Student: How can a nanobody grip a patch of helices and loops where greasy side chains mix with charged ones? The target is a Nitrosopumilus output domain-containing protein from Archaeoglobales.

Target: MIEYSSPRDLVITAVKNAIKKTDPTLLKILEVHLESREGKGLDMAYENPEKFVDSMRDLFGEYSGRFFELLLIQEVKELVGFKEQPNSLKEAIEILKTYVL

Starting nanobody: DVQLVESGGGLVQPGGSLRLSCAASGRTISTLASGWFRQAPGKEREFVVAITRDGRTKDAVSLEGRFTISRDNAKNTVYLQINSLRPEDTAVYYCASEEVRSRYIRIAPNRFQYWGQGTLVTVSS

Predicted structure:
Amino acid sequence: MIEYSSPRDLVITAVKNAIKKTDPTLLKILEVHLESREGKGLDMAYENPEKFVDSMRDLFGEYSGRFFELLLIQEVKELVGFKEQPNSLKEAIEILKTYVL
Amino acid sequence: DVQLVESGGGLVQPGGSLRLSCAASGRTISTLASGWFRQAPGKEREFVVAITRDGRTKDAVSLEGRFTISRDNAKNTVYLQINSLRPEDTAVYYCASEEVRSRYIRIAPNRFQYWGQGTLVTVSS
């Protein structure tokens, strides 16, 4: 069965892809952090991208947090197929919503 | 496998209307999401309009609602109605389709699996 992703599922997949490209063990650490701090899962990246980026910065530090944001932006771009070059996860999600029907 | 064949292109006057057809074979269009793209000389292929399996539609905002997609399942055909034609609408128009299991589609060109050969629409200046 072909998996067809909602906008939310596309973003969750992008988060998983970005983390796996650096260190797959960090995925569980991120999930625990989001649950303990916000009561949320990876879908927070779709629902509140700015707060998700803040959480990544808090967990990984400002430099590494920004690095993961950039990787995540690129993963969203690749999964959706848009050509724009956003500078923030929030902007990437806004663009995604114009490309998914 | 799916084949798509566009027809209906030609030379039209500004302000005119045109309906393009995209006859599908190999699968019923009720199992597909479909869309229209266009490519003007020297430009990138751009999104025009799409329709999901469940009939929701989206058009490019820059086209000001002048482009409407529809389909006829009995004829296994997708249509593009173009109204108020302008010289800048001159392009090769492509029908595209994607097999999907979900309500959602991605409208970027690289997400569509099947493409027609294109039909040329020329709007005289």
């Amino acid at each position: 069965m072909i998996e067809y992703s909602s906008p939310r599922d596309l973003v969750i997949t992008a988060v998983k892809n970005a983390i796996k490209k650096t260190d797959p063990t960090l995925l569980k650490i991120l999930e625990v952090h989001l649950e303990s701090r916000e009561g949320k899962g990876l879908d927070m990246a779709y629902e509140n991208p700015e707060k998700f980026v803040d959480s990544m910065r808090d967990l990984f530090g400002e430099y590494s947090g920004r690095f993961f944001e950039l990787l995540l932006i690129q993963e969203v771009k690749e999964l959706v197929g848009f050509k724009e070059q956003p500078n923030s996860l929030k902007e990437a999600i806004e663009i995604l919503k114009t490309y998914v029907l | 496998d799916v084949q798509l064949v566009e027809s209906g292109g030609g030379l039209v006057q500004p302000g005119g209307s045109l309906r393009l057809s995209c006859a599908a074979s190999g699968r019923t269009i009720s199992t597909l999401a479909s869309g229209w793209f266009r490519q003007a000389p020297g430009k990138e292929r751009e999104f025009v309009v799409a329709i999901t399996r469940d009939g929701r539609t989206k058009d490019a905002v820059s086209l000001e609602g002048r482009f409407t997609i529809s389909r006829d399942n009995a004829k296994n055909t997708v249509y593009l109605q173009i109204n108020s034609l302008r010289p800048e609408d001159t392009a090769v128009y492509y029908c595209a389709s994607e097999e999907v299991r979900s309500r959602y589609i991605r409208i970027a060109p690289n997400r569509f699996q099947y493409w027609g050969q294109g039909t040329l629409v020329t709007v005289s200046s």

Tutor: Every structure and outcome here is computed, not measured in an assay. Numbering runs sequentially along each chain, without an antibody scheme. Each candidate faces the baseline, the best design so far.

Student: The start has no reliable pose, so its contacts are unknown. Rate R101M with S102W in CDR3: helps, hurts, or neutral?

Tutor: Hurts, by prediction. The pose stays uncertain, so no contacts explain why.

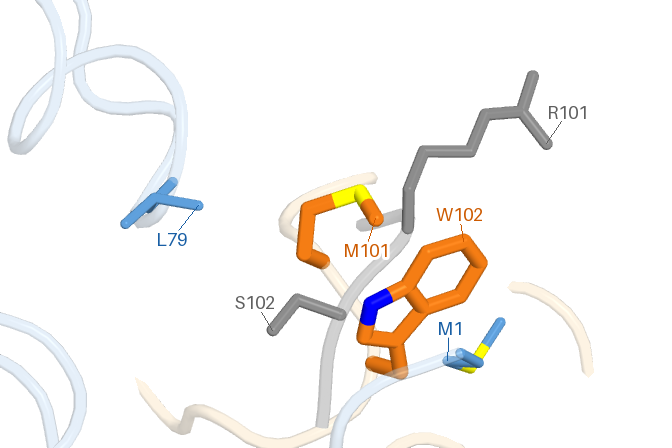
R101M and S102W near target M1 and L79, with old side chains gray, new ones orange and target residues blue. The close-ups each come from a single predicted structure, whose polar contacts are dashed; some don't hold up in repeat predictions, and the text doesn't count them.

Student: Can T57I in CDR2 with Y104H in CDR3 out-bind the baseline?

Tutor: No, it is predicted to fall short, again without a trustworthy pose.

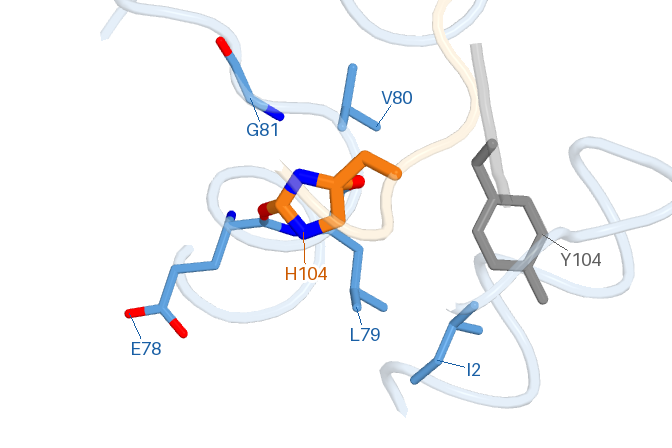
Y104H near target I2, L79 and V80.

Student: Where does R56H in CDR2 with R111E in CDR3 stand?

Tutor: Behind, as modelled. Two positive charges go, but without a settled pose their role is unknown.

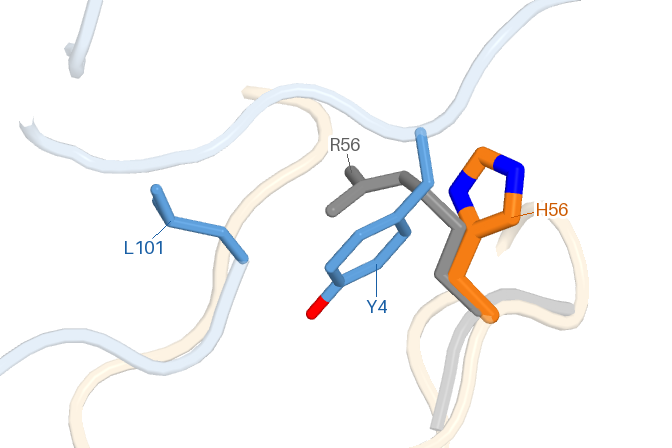
R56H near target Y4 and L101.

Student: How do Y104L and I107L, both in CDR3, rate?

Tutor: They help greatly in the prediction and become the baseline. A pose emerges: L104 nestles against target Y4, S6, P7 and V100. L107 lies against target Y99, V100 and L101, with a backbone hydrogen bond to that tyrosine. Leucine probably suits these largely nonpolar surfaces, though neither substitution earns sole credit.

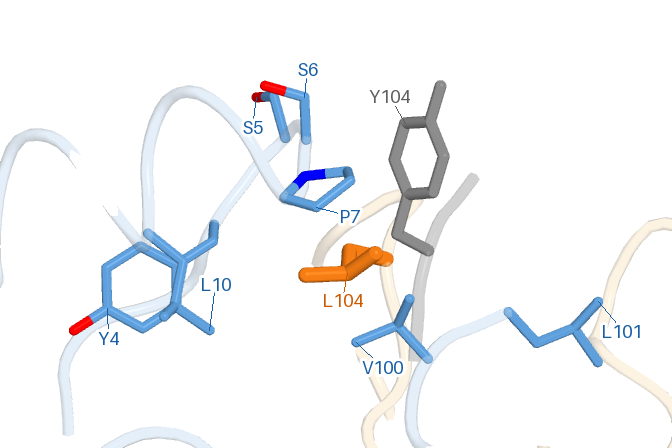
Y104L near target Y4, P7 and V100.

Student: Binder R56 rests on target L101, and L107 on the target's tail, Y99 to L101. Can R56H with L107N do better?

Tutor: No, predicted binding falls far short, and the pose dissolves. Polar asparagine may suit that greasy surface poorly, but histidine could contribute.

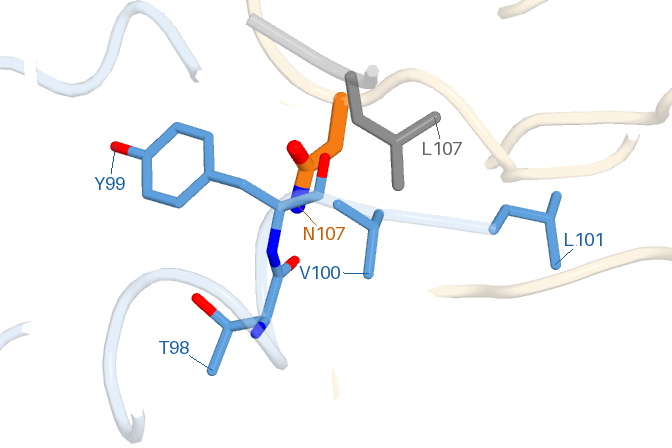
L107N near target Y99, V100 and L101.

Student: Binder S102 hydrogen-bonds to target E3 and the Y4 backbone; I105 packs and pairs backbones with target L101. Where do S102G and I105V stand?

Tutor: Ahead in the prediction, and both carry forward. G102 only grazes target E3 and Y4, while V105 keeps the backbone bond. Binder R103 now pairs backbones with target Y4 and touches S5, and binder L104 reaches target L10. Smaller side chains may let the loop settle closer.

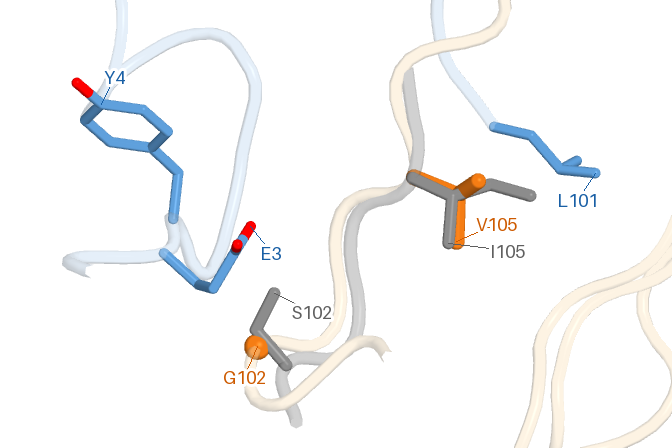
S102G and I105V near target E3, Y4 and L101.

Student: Rate G102N with L107R, replacing that grazing glycine and the leucine on the target's tail.

Tutor: Predicted binding suffers badly, with no dependable pose. Asparagine may crowd the loop, or arginine may bring charge onto a nonpolar surface.

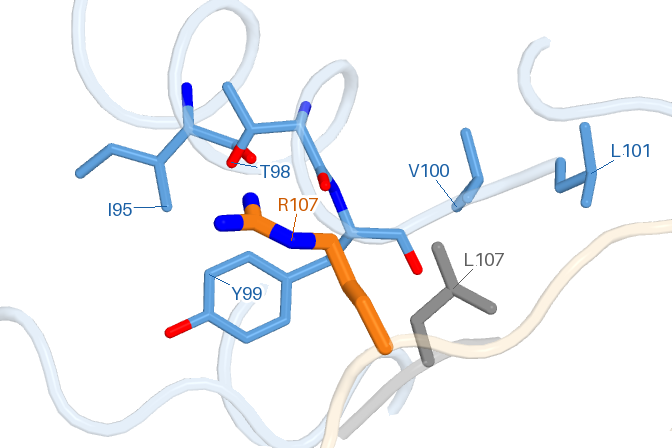
L107R near target Y99, V100 and L101.

Student: Binder R101 touches target M1 and E3; L104 covers target Y4, S6, P7, L10 and V100. Can R101K with L104T win?

Tutor: No, it is predicted to fall short. K101 keeps only target E3. T104 retains backbone pairing with target Y4 and bonds to the S6 backbone, but loses P7, L10 and V100. The new bond probably cannot repay the lost nonpolar packing.

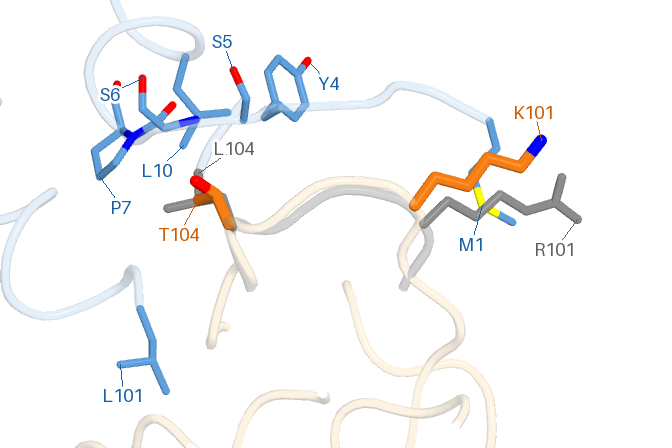
R101K and L104T near target M1, Y4, P7 and L10.

Student: Binder R106 touches target Y4 and L10 and bonds to the L79 backbone; L107 still covers the tail. Where does R106L with L107Y land?

Tutor: Far behind, as computed, with no reliable pose. Leucine cannot supply arginine's side-chain hydrogen bond, and tyrosine may be too bulky; the effects are inseparable here.

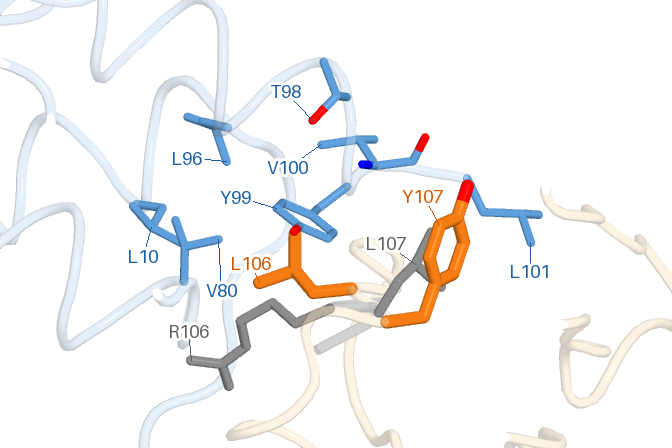
R106L and L107Y near target L10, V80 and Y99.

Student: Rate R103K with L107I. The arginine contacts target Y4 and S5, the leucine target Y99 to L101.

Tutor: They hurt predicted binding greatly. K103 preserves its contacts, but I107 holds only target Y99. Binder R56 and K58 also lose contacts with the tail. Isoleucine branches nearer the backbone than leucine, so shape probably matters beyond greasiness.

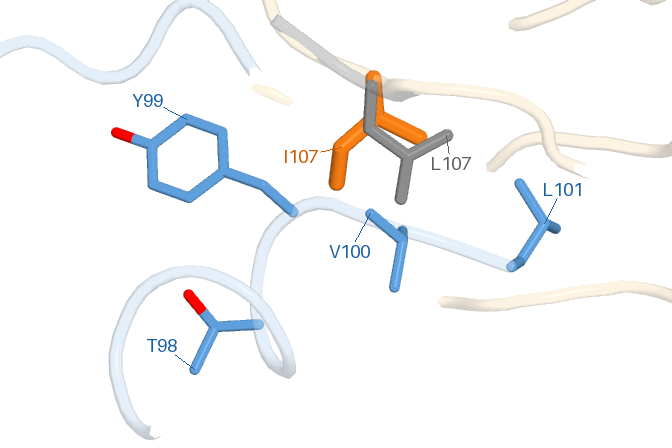
L107I near target Y99, V100 and L101.

Student: Binder E98 and E99 in CDR3 make no lasting target contact. Can E98Q with E99Y beat the baseline?

Tutor: Yes, by prediction, and both are kept. Neither new residue touches the target steadily, so contacts don't explain it. Removing two negative charges might favor an acidic target or alter the loop's shape.

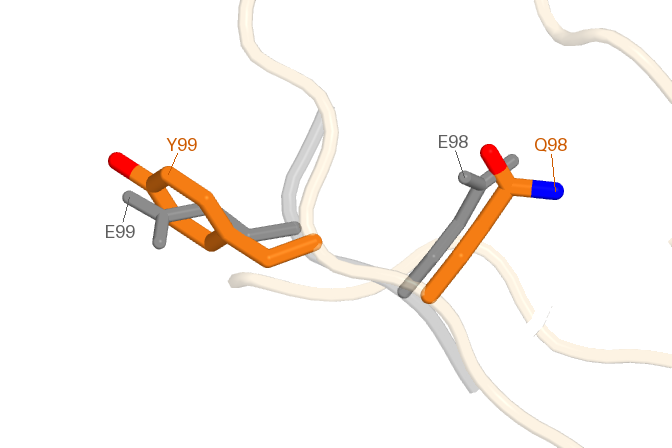
E98Q and E99Y, with no target residue close enough to draw.

Student: Binder R106 bonds to the backbone of target I2 and L79, and R111 to that of E78 and L79. Where do R106I and R111K stand?

Tutor: About level in the prediction, so the baseline stays. I106 loses its bonds but packs against target Y4, L10 and V80; K111 keeps the bond to target L79. Added packing may offset the lost bonds.

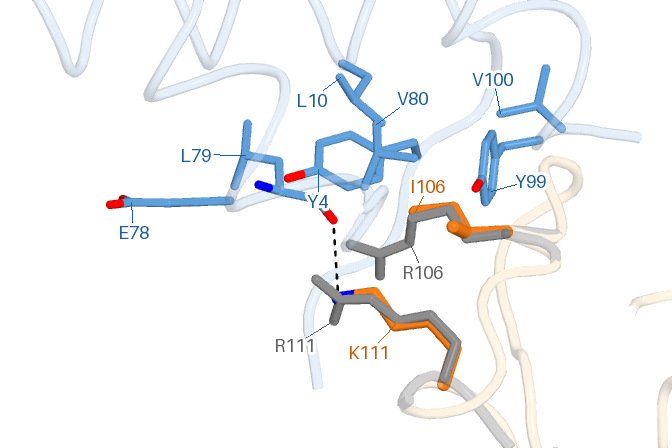
R106I and R111K near target Y4, E78, L79 and V80.

Student: Rate L107F with Q113I. The leucine covers the target's tail, while Q113 in CDR3 brushes target M1.

Tutor: They hurt, as modelled. F107 keeps target Y99 and L101 but loses V100, and I113 has no steady partner. Binder F47 and A108 gain packing, while R101 and R103 lose backbone bonds to target E3 and Y4. The ring may push the loop out of position.

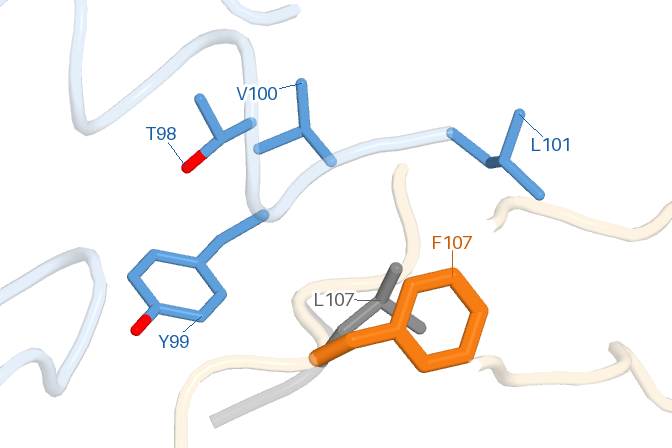
L107F near target Y99, V100 and L101.

Student: Can R106K with Q113Y out-bind the baseline, replacing the arginine that bridges target I2 and L79 and the glutamine beside M1?

Tutor: No, it is expected to fall short. K106 holds target Y4 and L79 but loses I2 and L10; Y113 finds no steady contact. Lysine may replace neither arginine's bonds nor isoleucine's packing, though the tyrosine could also matter.

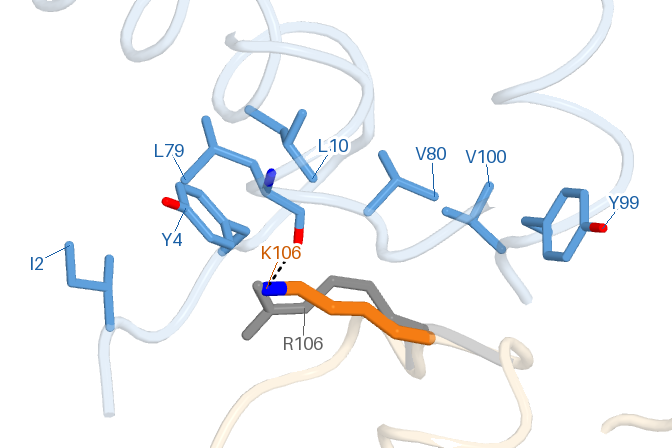
R106K near target I2, Y4, L10 and L79.

Student: Where does L104V with L107R stand, changing the leucines against target Y4 and the tail?

Tutor: Far behind in the prediction, without a credible pose. Valine has less reach, and arginine again puts charge where nonpolar packing seems preferred.

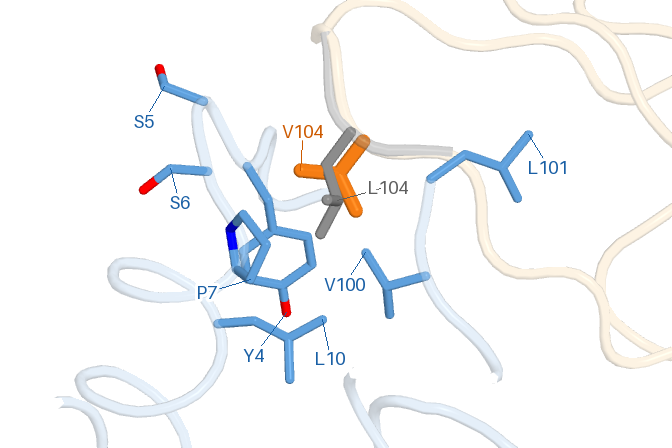
L104V near target Y4, P7 and V100.

Student: Binder V105 pairs backbones with target L101, and R106 bridges target I2 and L79. How do V105G and R106I rate?

Tutor: They hurt predicted binding severely. G105 keeps its bond, I106 touches target Y4 and V80, and binder R101 trades its backbone bond to target E3 for a salt bridge. Since R106I was tolerated alongside R111K, glycine's flexibility is the likelier cause, though unproven.

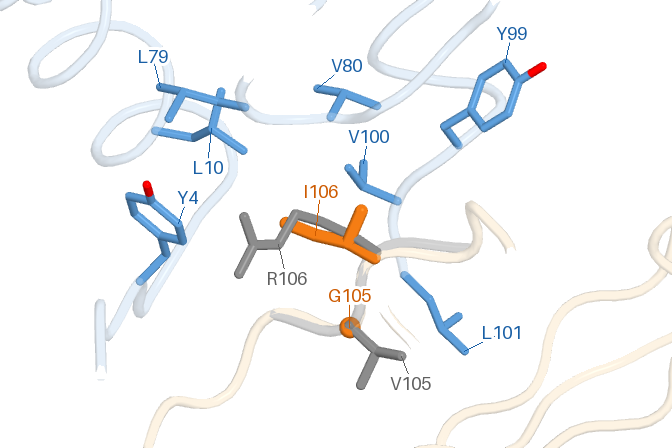
V105G and R106I near target Y4, V80 and L101.

Student: Which design comes out best?

Tutor: The one carrying E98Q, E99Y, S102G, Y104L, I105V and I107L. Its predicted binding far exceeds the start's, with a confident interface.

Final design: DVQLVESGGGLVQPGGSLRLSCAASGRTISTLASGWFRQAPGKEREFVVAITRDGRTKDAVSLEGRFTISRDNAKNTVYLQINSLRPEDTAVYYCASQYVRGRLVRLAPNRFQYWGQGTLVTVSS

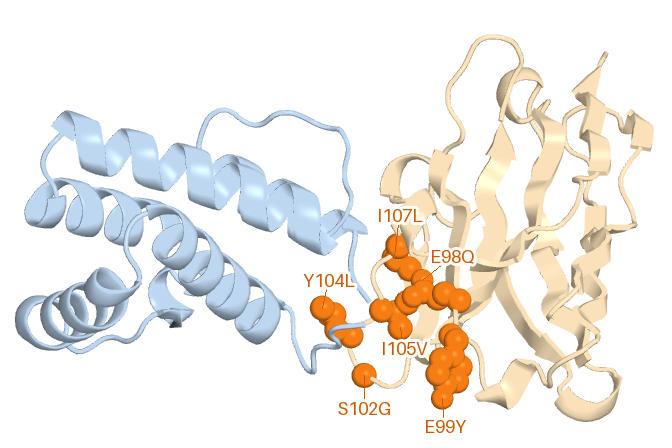
The final complex, with target pale blue, binder pale orange and substituted side chains as orange spheres.

Student: What does this target want from a binder?

Tutor: The predictions favor a CDR3 that bonds to both ends of the target chain, pairing backbones with target Y4, Y99 and L101. Binder 104 and 107 favor leucine, one against target Y4, P7, L10 and V100, the other against Y99 to L101. Glycine at binder 102 with valine at 105 suits the loop, as do uncharged residues at 98 and 99.

Around that core, binder R56 and K58 hold the target's tail, while R106 and R111 bond to backbone around target L79, although isoleucine and lysine together are tolerated in their place. The predictions discourage polar, aromatic or beta-branched replacements for either leucine, and probably glycine at binder 105. Every substitution comes paired, so these single-position preferences remain inferences.